# A minibinder for a Paenibacillus DUF4375 protein

A tryptophan lay among phenylalanines, a tyrosine and glutamates on one helix of the target, a DUF4375 domain-containing protein from Paenibacillus. Together with neighboring helices and loops, it formed the site for a helical minibinder of 67 residues.

Target sequence: MLTKIKEEELMYDNIAWICIMPFILKIQGKSMETKFDLYWKLNDGQRGLYMFYSYHNHTKSIFEFFWFAFYFMSEVRSWIGLKNGMSFFNEPEIINIYEELETLIESKYKSVDGTWLKASPSDIEKDKELFVSVNKLYIRYNTQVPHTIKEMNSYIRNHKEEFIEFE

Starting binder: MYNYDLEEMVKEARKIVEETGDDREELRRRLRDLFKASGISRAAQKFIFDYLDLSDEDFEEVRRELN

A model of the two together, with the target as the first chain:
Amino acid sequence: MLTKIKEEELMYDNIAWICIMPFILKIQGKSMETKFDLYWKLNDGQRGLYMFYSYHNHTKSIFEFFWFAFYFMSEVRSWIGLKNGMSFFNEPEIINIYEELETLIESKYKSVDGTWLKASPSDIEKDKELFVSVNKLYIRYNTQVPHTIKEMNSYIRNHKEEFIEFE
Amino acid sequence: MYNYDLEEMVKEARKIVEETGDDREELRRRLRDLFKASGISRAAQKFIFDYLDLSDEDFEEVRRELN
């Protein structure tokens, strides 16, 4: 399954999003089973794009950055997919950010028996130490993401047959 | 990427909570209408509920008629 694009789109700064957007939008609002079935039809590079943008699209604010990380870890249980995807693209710095965020969230919200406590987006308004820790990671994340996107774009341009089909 | 601004949605939901007071049926109805009108995902709906400290019972009841 490849994304059809115009030749001019290959050099757009958002080519990585263009390549994965049709798949993300196709399953928007669908069951977890339907999302899983689509995901496993994707190749490794497409899976990396899918995981990256599925989370990244929920990072417009520090509240979203924090709570959706908790949500991906605790409810959807797909946080590992982010790390695997960035490993495919050889992006170790964002993997380090994902791992530090995971350690932070687990330390506060995962009980020793493995059950998850409830997290609220508002918890970082009420807990100054949590806010400081999350904000430090959020700043690093926002600094790193443009580089990660550029590297994914470069990979796509050098491996077009894995992602795109020209109209 | 998404057709909605989640911070703005939180503001709208907070206003509904304030306006409905103790009327849980009206709260659920207005939140359901808000979610239908915006087309936001289940995850975004859960974000809003948890941000506003609304009960999981009310969340599941609102979800029941969205599906």

All structures here were computed, and every effect on binding is a prediction rather than a measurement. Each design was made from the best one so far, called the reference, and compared with it. All swaps were in the binder.

## Y2R/K46L

The binder's Tyr2, in the N-terminal loop, lay against the target's Asn57 and His58 and hydrogen-bonded to the histidine. Its Lys46, in helix 3, rested on the target's Trp67. Making them arginine and leucine was predicted to strongly disfavor binding.

The model could not place this variant reliably. One swap removed a ring and the other a charge, and their effects could not be separated.

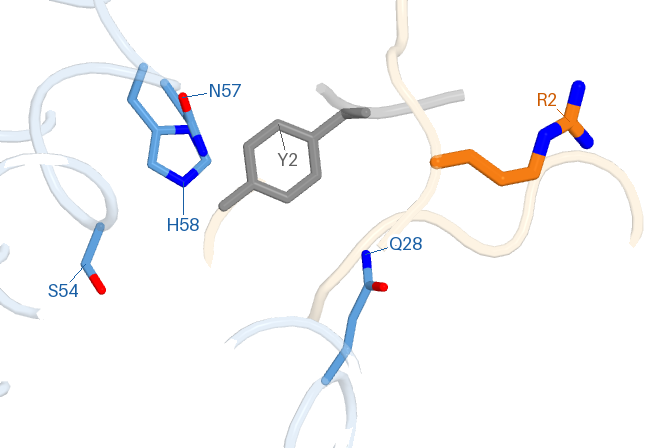
Y2R laid onto the reference pose near the target's Asn57 and His58, with the old side chain gray, the new one orange and target residues blue. Dashes in these pictures mark polar contacts in a single prediction; some don't hold up in repeat predictions, and the text doesn't count them.

## L6R

Leu6, in the binder's first helix, touched the target's Glu64 and Phe68. Arginine here was a probable impairment, and a large one.

No dependable binding mode emerged. Although arginine might have paired with Glu64, a compact nonpolar side chain apparently suited the surface beside Phe68 better.

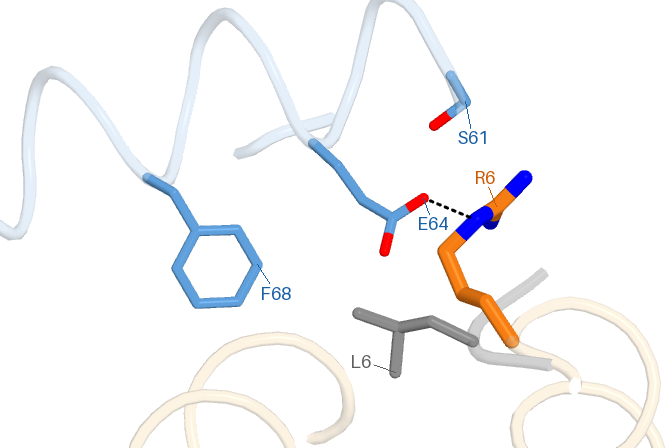
L6R with the target's Ser61, Glu64 and Phe68.

## Y51V

The binder's Tyr51, in helix 3, spanned the target's Phe63, Pro121, Ser122 and Glu125, with a hydrogen bond to the glutamate. When valine was introduced, the computed verdict was severe impairment.

The variant's position on the target was uncertain. Valine has neither a ring to cover Phe63 and Pro121 nor a hydroxyl to reach Glu125, and either loss could have mattered.

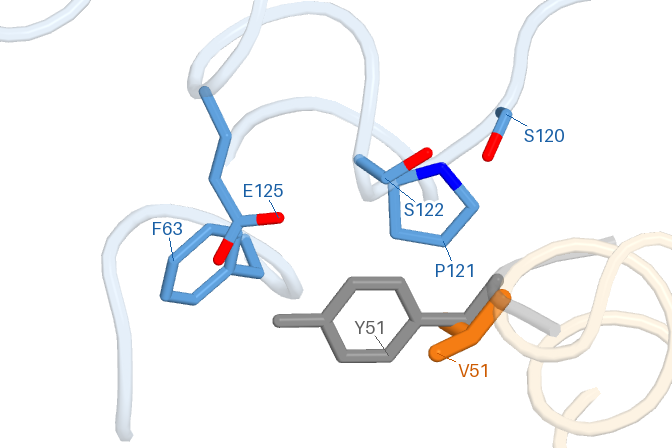
Y51V overlaid on the reference pose, with the target's Phe63, Pro121, Ser122 and Glu125.

## Y2F/Y4M

In the binder's opening loop, Tyr2 met the target's Asn57 and His58, while Tyr4 only grazed His58. With phenylalanine and methionine in their places, predicted affinity sank far below the reference.

The complex could not be modelled with confidence. Phenylalanine lacks the hydroxyl that may have bonded to His58, but the loss of the Tyr4 ring was also a possible cause.

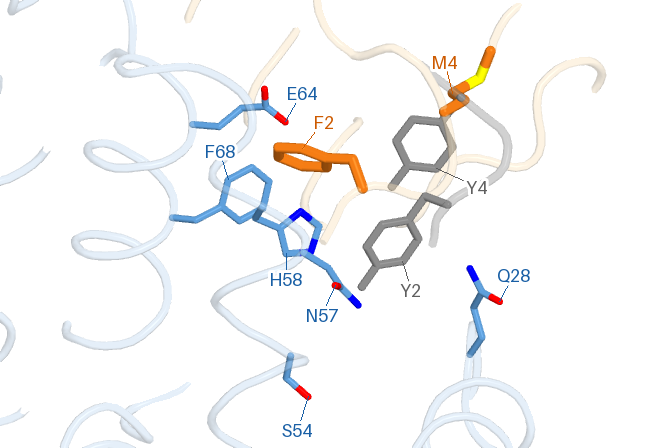
Y2F/Y4M superimposed on the reference pose, near the target's Gln28, Asn57 and His58.

## F47H

Phe47, in the binder's third helix, sat in a pocket formed by the target's Phe63, Glu64, Trp67, Phe68 and Pro121. In the predictions, histidine here weighed heavily against binding.

No trustworthy pose was found. Histidine is aromatic but smaller and more polar, and its ring nitrogens probably fitted poorly against these largely nonpolar walls.

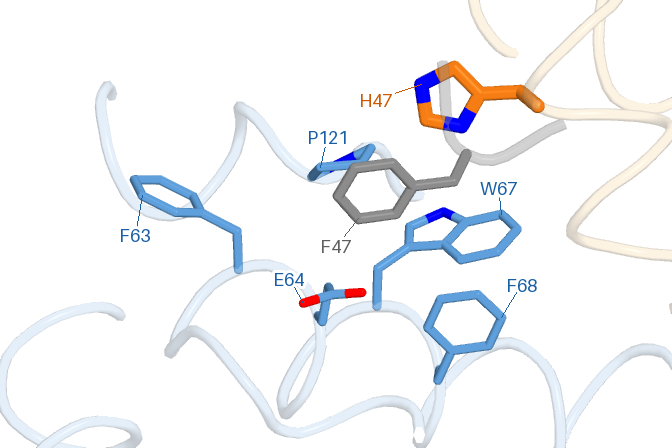
F47H among the target's Phe63, Glu64, Trp67, Phe68 and Pro121.

## F47V

The same binder phenylalanine, lodged by the target's Trp67 and Phe68, was next changed to valine. The predicted result was a major impairment.

Docking was again uncertain. Valine is nonpolar, but its short, branched side chain probably left much of the pocket empty, and it is a mediocre helix former.

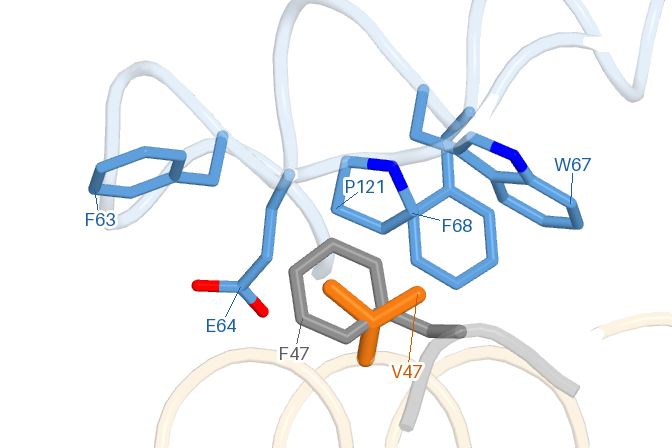
F47V with the target's Phe63, Trp67, Phe68 and Pro121.

## D50G

Asp50, in helix 3 of the binder, lay against the target's Lys118 and formed a salt bridge with it. It also made a backbone hydrogen bond with the target's Ser120. With glycine introduced, the modelled verdict was a steep decline in binding.

The variant had no well-defined placement. Glycine removed the charge and all side-chain contact, and its flexibility may also have loosened the helix.

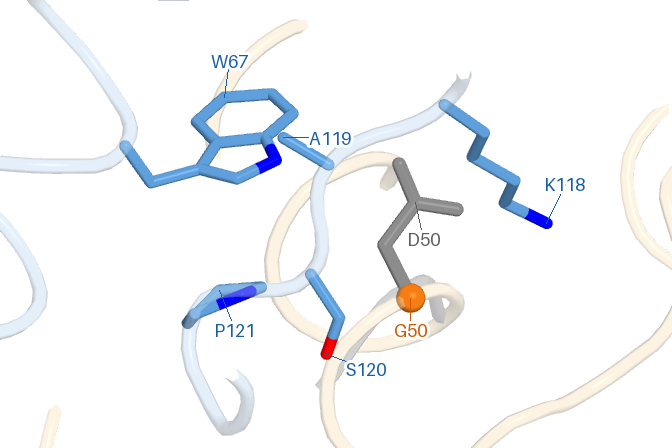
D50G laid onto the reference pose, beside the target's Trp67, Lys118 and Ser120.

## L6E/A44F

The binder's Leu6 contacted the target's Glu64 and Phe68, and Ala44, in helix 3, just brushed that same phenylalanine. The affinity of the glutamate and phenylalanine variant probably fell far below the reference.

Its arrangement on the target remained unresolved. The new acid could have repelled Glu64, the new ring could have crowded Phe68, or both.

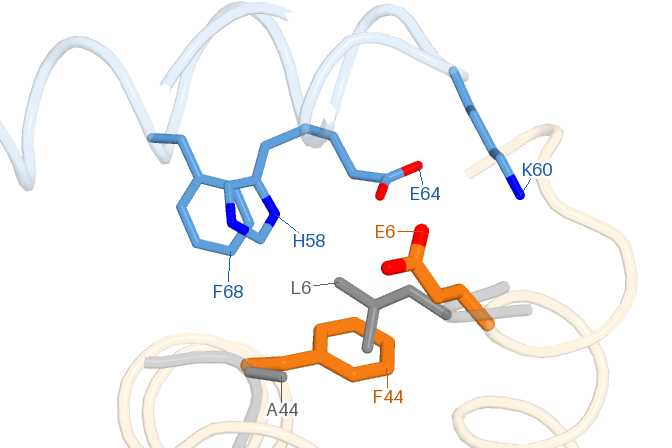
L6E/A44F overlaid on the reference pose, near the target's Glu64 and Phe68.

## F47L/D50Q

The binder's Phe47 filled the pocket by the target's Trp67, and Asp50 paired with the target's Lys118. Leucine and glutamine at these positions were computed to disfavor binding sharply.

No reliable complex resulted. The swaps gave up a flat aromatic face and a negative charge at once, so neither could be singled out.

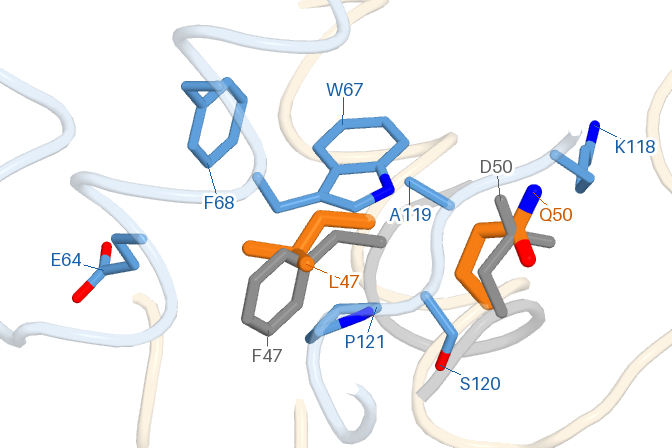
F47L/D50Q with the target's Trp67, Phe68, Lys118 and Pro121.

## F47G

Glycine was put in place of the binder's Phe47, whose ring touched the target's Phe63, Trp67 and their neighbors. This was a probable impairment of large size.

The model found no convincing fit. As with valine, an unfilled pocket was the likely reason, perhaps compounded by a less stable helix.

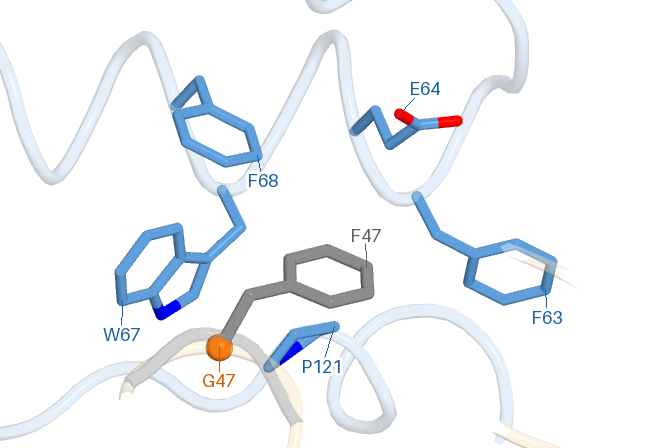
F47G superimposed on the reference pose, with the target's Phe63, Trp67, Phe68 and Pro121.

## K46Y

The binder's Lys46 lay along the target's Trp67. When tyrosine alone was introduced here, the predicted verdict was a large impairment.

There was no credible pose to inspect. A ring next to tryptophan might have stacked, but a slender, flexible chain with a charged tip apparently suited this edge of the site better.

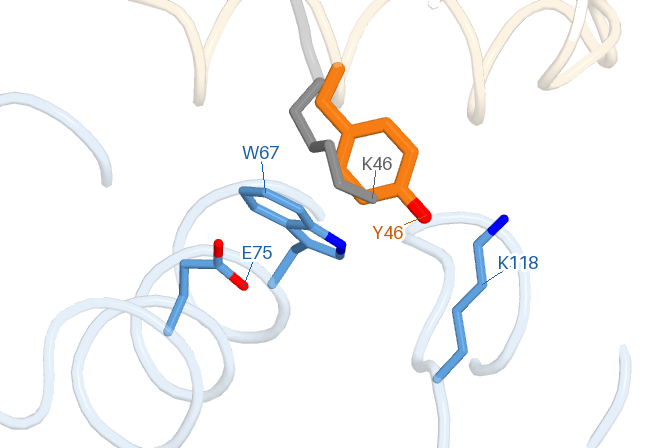
K46Y with the target's Trp67, Glu75 and Lys118.

## S41Y

Ser41, in the loop before the binder's third helix, had no consistent contact with the target. With tyrosine there, predicted affinity rose above the reference.

The new side chain reached the target's Gln28, Gly29 and His58 and hydrogen-bonded to the histidine. It probably helped by covering surface that serine was too short to reach, without displacing an existing contact. S41Y was carried forward as the new reference.

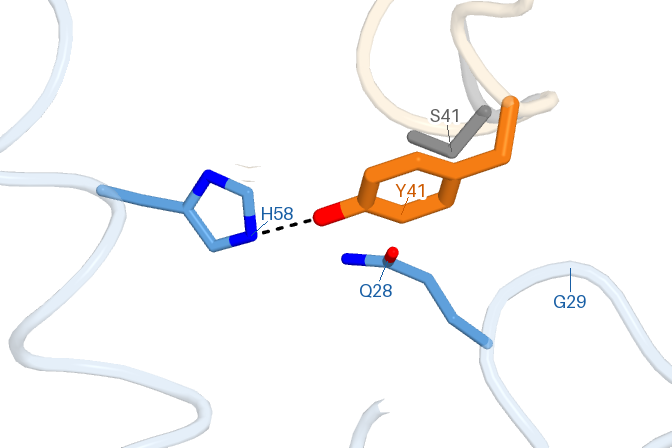
S41Y with the target's Gln28, Gly29 and His58.

## K46R

Lys46 of the binder, still resting on the target's Trp67, was exchanged for arginine. The swap was predicted to disfavor binding.

Arginine kept the tryptophan contact but brought its positive charge close to the target's Lys118, and the binder's Tyr41 lost touch with the target's Gly29. Repulsion was a plausible cause. Since tyrosine had also lost ground, a broad, flat end group may fit poorly here.

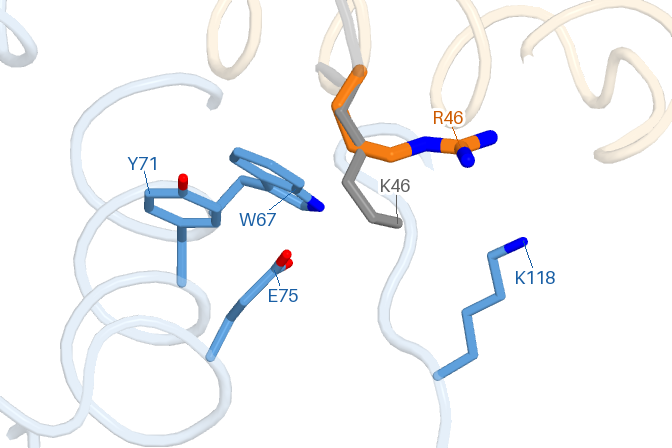
K46R with the target's Trp67, Tyr71, Glu75 and Lys118.

## F47M/D50E

The binder's Phe47 occupied the aromatic pocket, while Asp50 engaged the target's Lys118 and Ser120. Methionine and glutamate together were a probable impairment, by a wide margin.

Met47 touched the same target residues as the ring had. Glu50 kept the salt bridge and backbone hydrogen bond and also reached the target's Trp67, while the binder's Tyr41 left the target's Gly29. These contacts hardly explained so large a drop. A flexible methionine may have filled the pocket less snugly, but neither swap was tested alone.

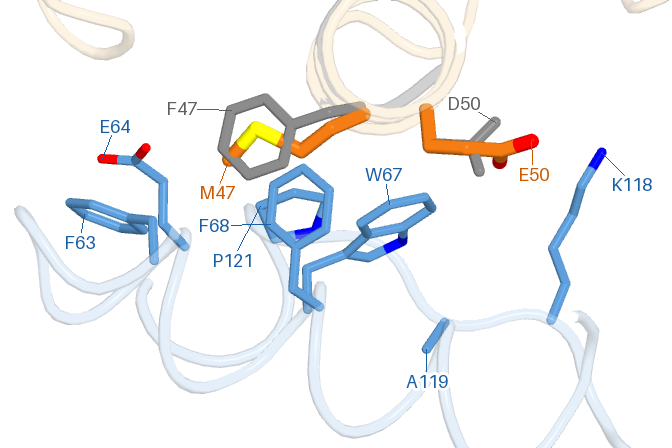
F47M/D50E with the target's Phe63, Trp67, Phe68, Lys118 and Pro121.

## L6Y/E7Y

In the binder's first helix, Leu6 met the target's Glu64 and Phe68, and Glu7 touched and hydrogen-bonded to the target's Ser61. With tyrosine introduced at both, the computed verdict was a heavy loss.

Tyr6 kept leucine's partners, but Tyr7 traded Ser61 for the target's Phe63. The binder's Tyr41 and Tyr51 lost close contact with the target's Gly29 and Glu125, respectively, while its Ala43 gained the target's Phe68 and its Asp53 paired with the target's Lys126. The bulky rings may have nudged the binder into a poorer fit.

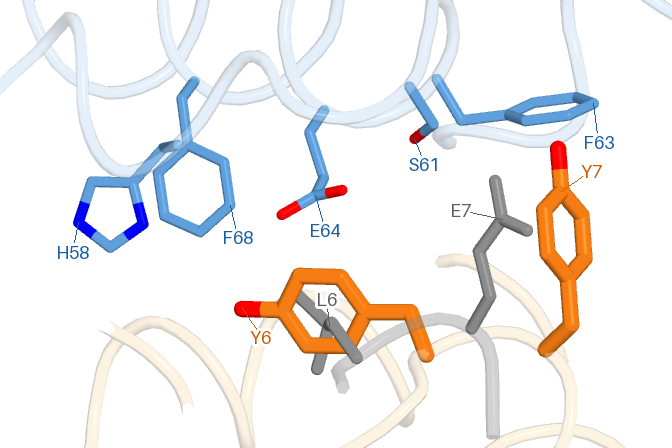
L6Y/E7Y with the target's Ser61, Phe63, Glu64 and Phe68.

## A43W

Ala43, near the start of the binder's third helix, sat against the target's Tyr71. The tryptophan variant's affinity probably dropped far below the reference.

Trp43 reached the target's His58 and Phe68 as well as Tyr71, and the binder's Asp53 formed a salt bridge with the target's Lys126. However, the binder's Tyr41 lost its hold on His58, hydrogen bond included. The indole was probably too large for the space, gaining contacts at the expense of the surrounding fit.

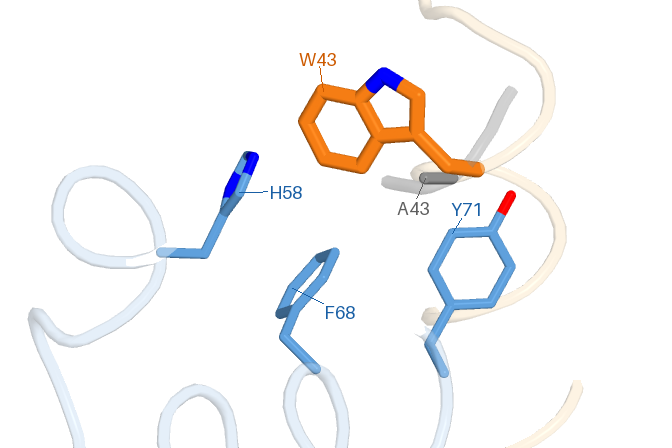
A43W with the target's His58, Phe68 and Tyr71.

## M9I/F47Y

Met9, in the binder's first helix, made no lasting target contact, whereas Phe47 lay among the target's Phe63, Glu64, Trp67, Phe68 and Pro121. Isoleucine and tyrosine at these positions were predicted to favor binding.

Ile9 also stayed off the target, and Tyr47 retained all of phenylalanine's partners. The binder's Tyr41 lost its contact and hydrogen bond with the target's His58, so that interaction was apparently dispensable and probably not the whole explanation for A43W. The contacts did not account for the gain, which could have come from the pocket or from the binder's own fold. Both swaps joined S41Y in the new reference.

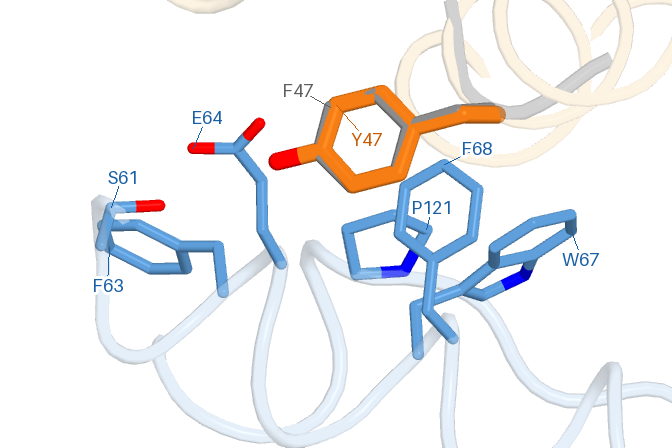
F47Y with the target's Phe63, Glu64, Trp67, Phe68 and Pro121.

## D50K/D56R

The binder's Asp50 and Asp56, the latter in helix 4, both formed salt bridges with the target's Lys118, and Asp50 now also touched the target's Trp67. Reversing both charges, to lysine and arginine, was a probable impairment.

Lys50 kept the Trp67 contact and the backbone hydrogen bond with the target's Ser120, but put a like charge near Lys118. Arg56 had no stable partner on the target. The binder's Lys46 gained a salt bridge to the target's Glu75, which may have partly offset the likely cost of losing both acids.

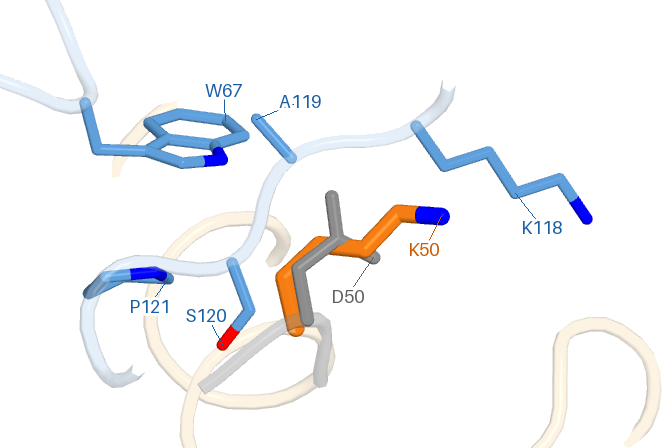
D50K with the target's Trp67, Lys118 and Ser120.

## M1L/L6H

The binder's Met1, which had started out on the target's Trp17, now lay against the target's Lys60. Leu6 still touched the target's Glu64 and Phe68. When leucine and histidine were introduced at these positions, the predicted verdict was severe impairment.

Leu1 moved to Trp17, and His6 kept Glu64 but lost Phe68. The binder's Tyr2 also reached Trp17, its Tyr4 touched the target's Asn57 and hydrogen-bonded to Gln28, and its Tyr41 left the target's Gly29. Losing nonpolar contact at position 6 would fit the L6R result, though the rearranged N-terminus may have contributed.

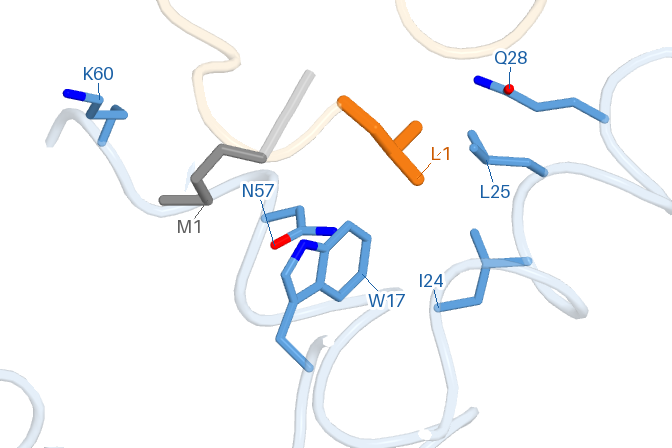
M1L with the target's Trp17, Gln28, Asn57 and Lys60.

## The M9I/S41Y/F47Y binder

The best design overall carried M9I/S41Y/F47Y. It was predicted to bind far better than the starting binder, and its interface was modelled with confidence.

Final binder: MYNYDLEEIVKEARKIVEETGDDREELRRRLRDLFKASGIYRAAQKYIFDYLDLSDEDFEEVRRELN

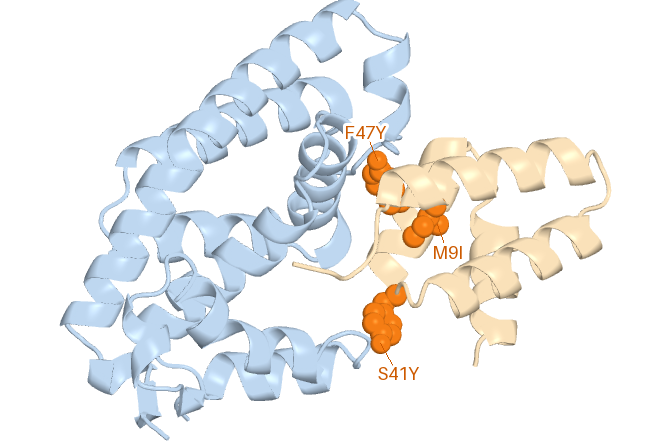
The whole final complex, with the target pale blue, the binder pale orange and the side chains that differ from the start as orange spheres.

## What the target wants from a binder

The predictions favored an interface built around the binder's third helix. Position 47 needed a full-sized aromatic ring, tyrosine or phenylalanine, in the pocket lined by the target's Phe63, Glu64, Trp67, Phe68 and Pro121. Every design with an aliphatic residue, histidine or glycine there fared much worse. Position 51 favored tyrosine over valine, covering the target's Pro121 and bonding to its Glu125.

Around this core, the models preferred lysine at binder position 46 against the target's Trp67, a small residue at 43 against its Tyr71, and aspartates at 50 and 56 facing its Lys118. The binder's Arg42 paired with the target's Glu75 but was never varied.

Outside helix 3, the predictions favored leucine at binder position 6 beside the target's Phe68, and tyrosine at 41 reaching the target's Gln28 and Gly29, the only gain traced to a single swap. The binder's Tyr2 and Glu7 seemed worth keeping, though they were changed only alongside other residues.

The changes to avoid, by these predictions, were positive charge near the target's Lys118, charged or polar side chains at binder position 6, glycine at 47 or 50, and added bulk at 43 or 46.